# Nanobody variants against a hemerythrin domain-containing protein

Target, a hemerythrin domain-containing protein: MTLETRKPQATLPQARGLATYRWADLGPGRGTTMSGEQLAAALEAEHRRIDSGIEDFLARQATGARARESLGAALAALRRHIYLEEVILFPSLRGGSLDMALFVMEREHGRLWDLLDALDQRQGQWGGAEARQLCQRLLQTLEKHNAKEEPIIYPQADEGLEDAAARRLGEFLATGQMPEGWRCARASA

Starting nanobody, numbered sequentially along its chain: AVQLQASGGGFVQPGGSLRLSCAASGFAFSIRPMGWFRQAPGKEREFVSSINPDGGTTNYADSVKGRFTISRDNSKNTVYLQMNSLRAEDTATYYCAKLPIGGLNLRYIYWGQGTQVTVSS

This is the structural model for those sequences.
């Protein structure tokens, strides 16, 4: 995919393992402050909090009770975020041009959920190398997932929802809780 | 919070050298690929160089190959850019960058304040 917004990317080198993009909205100090009035922005803010929690755990070498609490909070937030998408957002967008993209997102949610389950099974062992490897895999998988979801799905949260669905999504983002026992549709048995 | 502080810029004559440094904090530096980008007046920010987490794989823009060398020191959370044989077209603000672990998404490239490099006689 080219991300040309103003000028061709032909002058950039062929970097191994890196796609070339235009920079205009990238980097610290240029990021959007999340507004409580835009649903796409609120969804992206949840992604950033989750990403940061996982990376903070990895940066601290997974030692100490505070690091474990931070990871636990990020993992719970990710489960809740998948719930709001599969139960509120995606059903409201189904039946249109996004159906294939939603299918792909739901499959990737299943992979994320399986990684979450694997980490929960090792909760007393999060200081070990295996938990660290799972966290790195989770973060990598999540970053790839978010990179598709944010530009493709999330703009429709502000543009493509009926008023009732938009209200329900906004209320859940503010104070909603995932029901106990809910599981992602595509997670392994 | 992610912090990236680039330094080491300045004024230099054509053919000269500069070494840029970037001190990083607020993220898992040792597992992150790092990079350098630059932006000349009136131009878009462009890729200069990148380095994988263990330092074993580096990439360079064609315009800087053979003149610039990227390196990192994971014990100091620091990435470097050695710039030799500088030319007027290398004049730009240089930014170090935290790159995504898997795949490139421009929304996930983070950089801090840049450092100015001016190559002029």
């Amino acid at each position: 995919m080219t991300l040309e917004t103003r000028k061709p990317q032909a002058t950039l080198p062929q970097a191994r393992g890196l796609a070339t993009y235009r920079w205009a909205d990238l980097g610290p100090g240029r990021g959007t402050t999340m507004s409580g009035e835009q649903l796409a922005a609120a969804l992206e803010a949840e992604h950033r909090r989750i990403d940061s929690g996982i990376e903070d755990f990895l940066a601290r070498q997974a030692t100490g009770a505070r690091a474990r609490e931070s990871l636990g909070a990020a993992l719970a937030a990710l489960r809740r975020h998948i719930y709001l998408e599969e139960v509120i957002l995606f059903p409201s967008l189904r039946g249109g041009s996004l159906d294939m993209a939603l299918f792909v997102m739901e499959r990737e949610h299943g992979r994320l959920w399986d990684l979450l389950d694997a980490l929960d099974q090792r909760q007393g062992q999060w200081g070990g190398a295996e938990a660290r490897q799972l966290c790195q895999r989770l973060l990598q998988t999540l970053e790839k997932h978010n990179a598709k979801e944010e530009p493709i799905i999330y703009p429709q949260a502000d543009e493509g929802l009926e008023d009732a669905a938009a209200r329900r999504l906004g209320e859940f983002l503010a104070t909603g809780q995932m029901p106990e026992g809910w599981r992602c549709a595509r997670a392994s048995a | 919070a992610v912090q990236l502080q680039a330094s080491g810029g300045g004024f230099v004559q054509p053919g000269g050298s500069l070494r840029l440094s970037c001190a990083a904090s607020g993220f898992a530096f040792s597992i992150r690929p790092m990079g350098w980008f630059r932006q000349a007046p009136g131009k878009e920010r462009e890729f200069v160089s990148s380095i994988n987490p263990d330092g074993g794989t580096t990439n360079y823009a064609d315009s800087v190959k053979g003149r610039f060398t990227i390196s990192r020191d994971n014990s100091k959370n620091t990435v470097y850019l050695q710039m030799n044989s500088l030319r007027a077209e290398d004049t730009a603000t240089y930014y170090c960058a935290k790159l995504p672990i898997g795949g490139l998404n421009l929304r996930y490239i983070y950089w801090g304040q840049g450092t100015q490099v001016t190559v002029s006689s």

All structures and binding effects described here were predicted by computation, and none was measured experimentally.

## CDR1 near target E55 and R132

The first round tested F27L in the binder's CDR1 loop, where F27 had rested against target E55. The variant was predicted to lose much of its affinity, and the starting design remained the parent sequence. No reliable binding arrangement emerged, so the cause was uncertain, but leucine may have covered the glutamate side chain less well than a flat ring did.

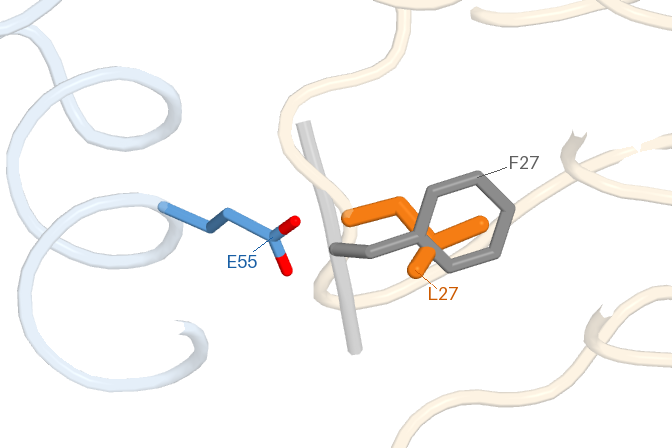
F27L beside target E55, with the old side chain in gray, the new one in orange and the target in blue. Only one of the repeated predictions is pictured each time, with dashes for its possible hydrogen bonds; the text follows the consensus of the predictions, so the two can differ.

The next swap, S30D, replaced a CDR1 serine that had no consistent contact with the target. It was judged likely to benefit binding greatly and was carried forward. The binder shifted and D30 formed a salt bridge with target R132, suggesting that the gain came from pairing opposite charges.

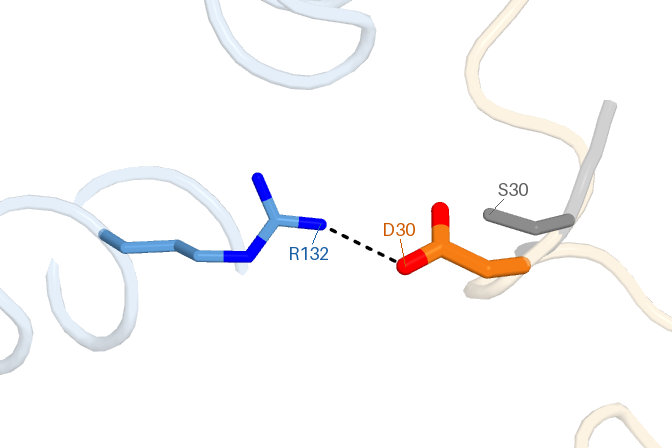
S30D shown with target R132.

A28R altered a CDR1 alanine that lay against target E55, L58 and A59 and hydrogen-bonded to E55 through its backbone. In silico, this looked like a severe downgrade, and alanine was kept. The variant could not be placed on the target with confidence; arginine was probably too large for a position so close to the helix.

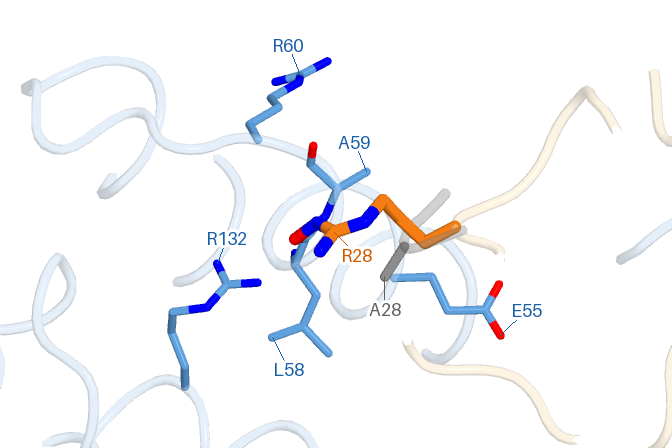
A28R with target E55, L58, A59, R60 and R132.

## CDR3 positions 106 and 101

In CDR3, L106Y replaced a leucine that touched target L18 and Y21. Predicted binding strength persisted at about the same level, and the swap was not adopted. The binder moved and Y106 settled against target A19, apparently trading the old contacts for packing of similar value.

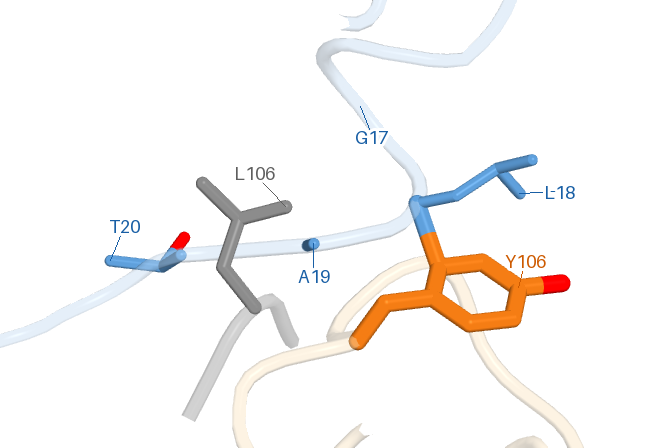
L106Y near target G17, L18, A19 and T20, with the old binder laid onto the new pose.

I101Y changed a CDR3 isoleucine that packed against target L139 and Q140 and made a backbone hydrogen bond to target E143. Following this swap, the modelled complex was more stable, and S30D/I101Y became the parent sequence. Y101 kept those interactions and also lay against E143. Fuller coverage of this helix may explain the gain, although the binder also took up a different pose.

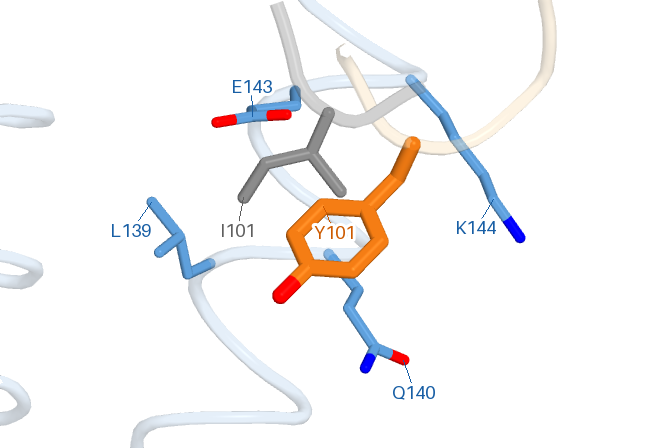
I101Y with target L139, Q140, E143 and K144.

Y101G then removed the side chain that spanned target L139, Q140 and E143. The variant was expected to lose a great deal of affinity, so tyrosine stayed. No well-defined complex was obtained. Glycine could in principle still make the backbone hydrogen bond, which pointed to lost packing or a more flexible loop as the cause.

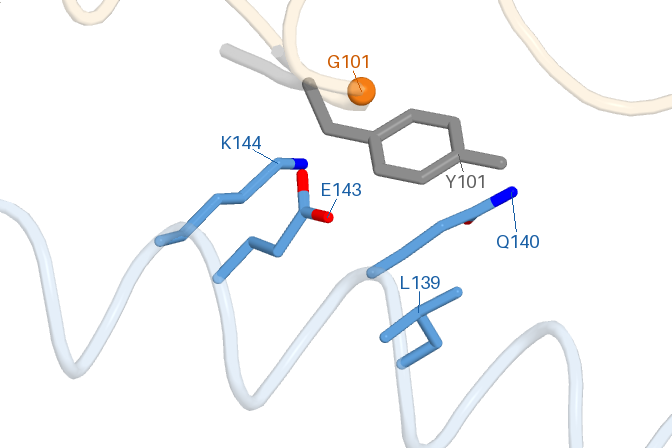
Y101G laid onto the earlier design's pose, with target L139, Q140, E143 and K144.

## Contacts across CDR1 and CDR3

I31K put lysine in place of a CDR1 isoleucine that sat against target Q136. Relative to the parent sequence, it was predicted to be highly detrimental and was dropped. Its binding geometry remained unresolved. Lysine may have sacrificed compact nonpolar packing while bringing a positive charge near target R132.

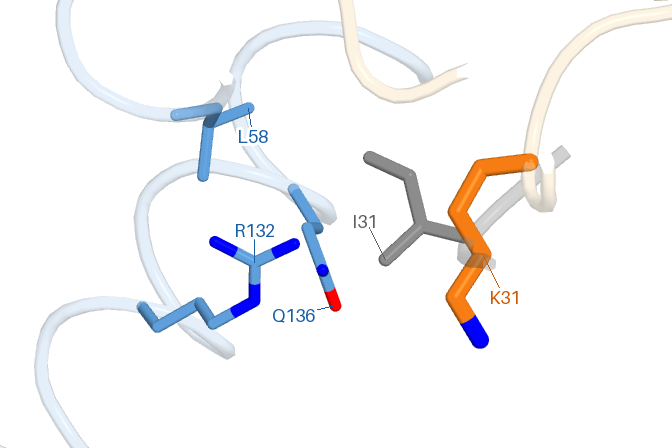
I31K with target L58, R132 and Q136.

The next round tested L106K in CDR3, where the leucine now only grazed target K7. Checked computationally, the swap looked like a wash, and leucine was retained. In a different pose, K106 merely brushed target G17 and L18. The similar results with leucine, tyrosine and lysine suggested that this position contributed little.

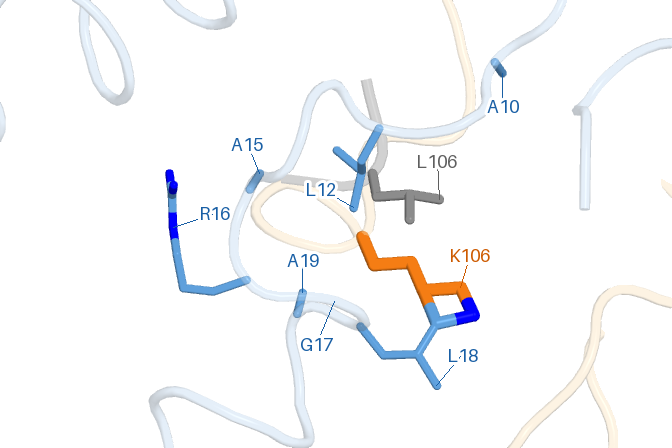
L106K with target A10, L12 and the stretch from A15 to A19.

D30K reversed the charge of the CDR1 residue paired with target R132. Computed binding strength shrank sharply, and aspartate was kept. The salt bridge disappeared, the binder sat differently, and K30 made only glancing contact with target A59. Together with the serine result, this implied that R132 favored an acidic partner and probably repelled a basic one.

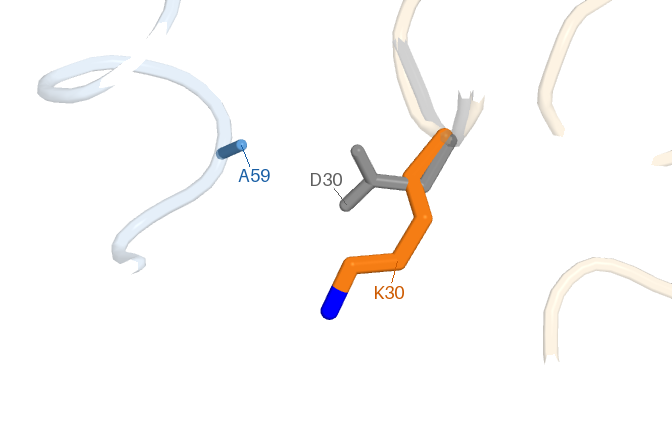
D30K near target A59, with the old binder laid onto the new pose.

Y108T replaced a CDR3 tyrosine that rested on target A147 and E150 and hydrogen-bonded to E150. After the swap, the complex was predicted to be far less stable, leaving the parent sequence unchanged. The binder shifted, and T108 scarcely reached target R48. Threonine also has a hydroxyl group but was presumably too short to reproduce the tyrosine's contacts.

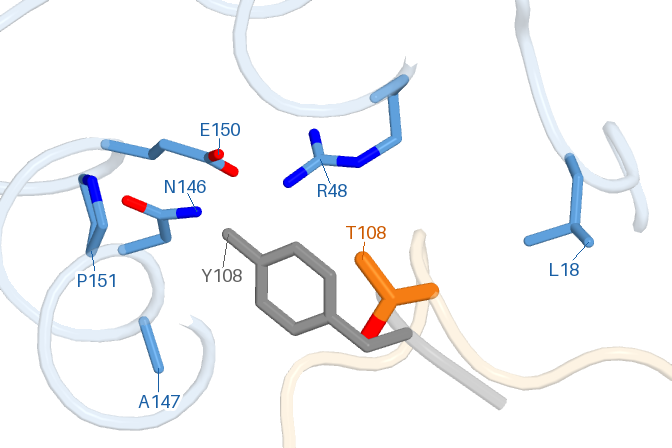
Y108T with target L18, R48, N146, A147, E150 and P151.

## CDR1 near target E55, Q136 and E143

F27L was tested again, now on the S30D/I101Y parent sequence, in which F27 still leaned on target E55. The variant was predicted to lose affinity heavily and was set aside. Once more it had no dependable placement, suggesting that the gains elsewhere had not removed the need for the ring.

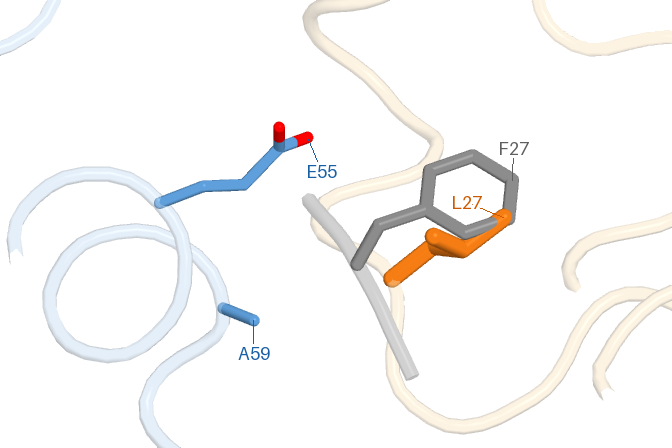
F27L laid onto the earlier design's pose, with target E55 and A59.

I31W enlarged the CDR1 side chain that contacted target Q136. Modelling indicated that it was likely very harmful to binding, so isoleucine remained. No convincing pose was found. Because both charged lysine and largely nonpolar tryptophan fared poorly, the site appeared to require compactness as well as hydrophobicity.

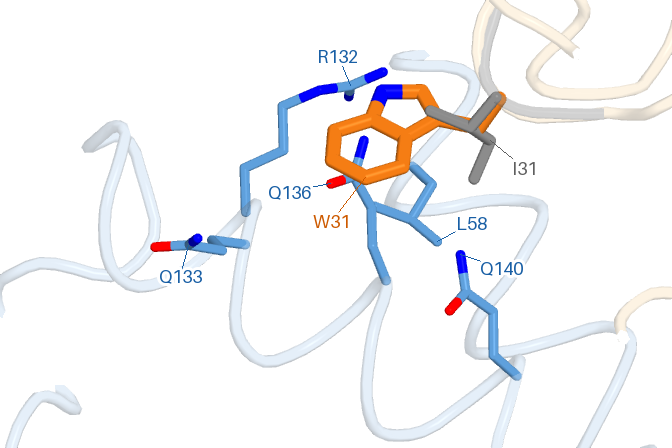
I31W laid onto the earlier design's pose, with target L58, R132, Q133, Q136 and Q140.

R32S replaced the CDR1 arginine that formed salt bridges with target E55 and E143. Predicted binding strength fell steeply, and the swap was rejected. The variant's contacts could not be assigned reliably. Serine has neither the charge nor the reach to link these glutamates, which probably accounted for the loss.

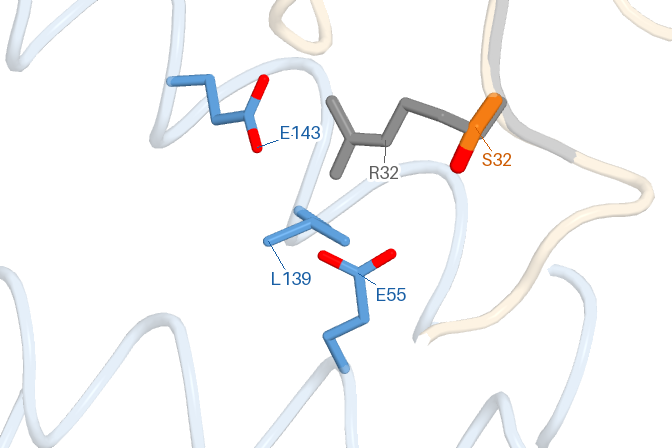
R32S laid onto the earlier design's pose, with target E55, L139 and E143.

## CDR3 along target L139 to K144

G102W added a side chain to a CDR3 glycine that only skimmed target K144. The resulting complex was computed to be less stable, and glycine was retained. W102 did pack against K144 in a shifted pose, so the contacts alone did not explain the loss. The loop may have preferred a backbone shape more accessible to glycine.

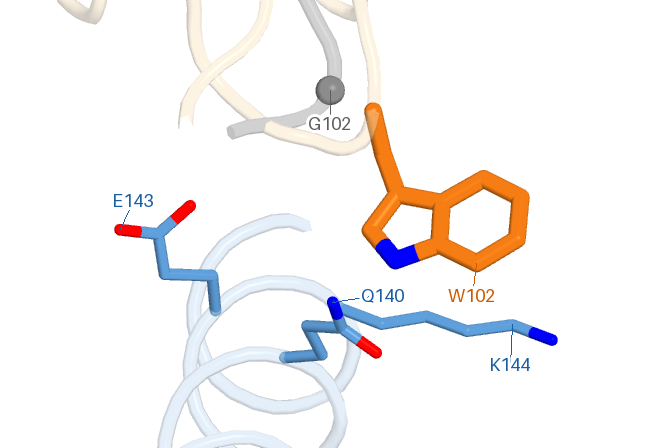
G102W with target Q140, E143 and K144.

Y101L exchanged the CDR3 tyrosine that covered target L139, Q140 and E143 for leucine. In silico, it looked about even with the parent sequence, which was kept. L101 preserved that packing and the backbone hydrogen bond to E143. As the pose shifted, binder A28 gained packing against target E55, binder L106 met target L18, and binder Y108 hydrogen-bonded to the backbone of target N146. An aromatic ring thus seemed unnecessary at position 101: leucine and tyrosine both packed against E143, whereas isoleucine had not.

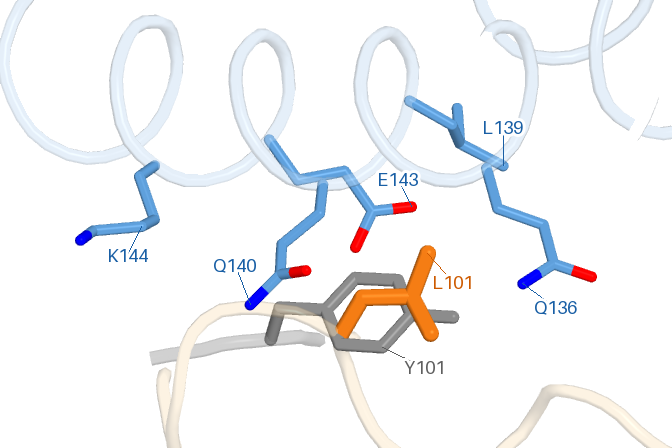
Y101L with target Q136, L139, Q140, E143 and K144.

## The interface as a whole

The best design was S30D/I101Y. It was predicted to bind far better than the starting nanobody, with moderate confidence in the modelled interface.

Final sequence: AVQLQASGGGFVQPGGSLRLSCAASGFAFDIRPMGWFRQAPGKEREFVSSINPDGGTTNYADSVKGRFTISRDNSKNTVYLQMNSLRAEDTATYYCAKLPYGGLNLRYIYWGQGTQVTVSS

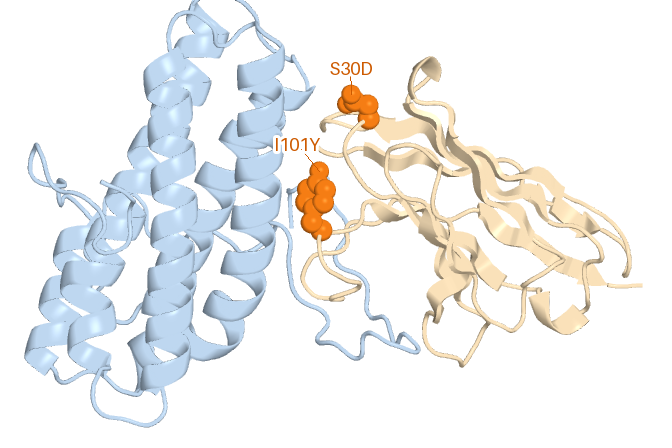
The final complex, with the target in pale blue, the binder in pale orange and the side chains changed by S30D/I101Y as orange spheres.

Overall, the predictions favored a binder that matched the charges on the target's helices and packed closely against them. In CDR1, this meant an acidic residue at position 30 facing target R132 and arginine at 32 between target E55 and E143. It also meant an aromatic ring at 27, a small side chain at 28 and a compact hydrophobic one at 31.

In CDR3, they favored tyrosine or leucine at 101 against target L139, Q140 and E143, glycine over tryptophan at 102, and tyrosine at 108 reaching target E150. Position 106 tolerated each residue tried. Binder K98 and R107 formed salt bridges with target E55 and E44, respectively, and framework residues R45 and W111 lay against the loop around target P8, but none of these was varied.

The changes to avoid, according to the predictions, were positive charge at binder positions 30 or 31, bulky residues at 28, 31 or 102, trimming the side chains at 27, 32 or 108, and removing the side chain at 101.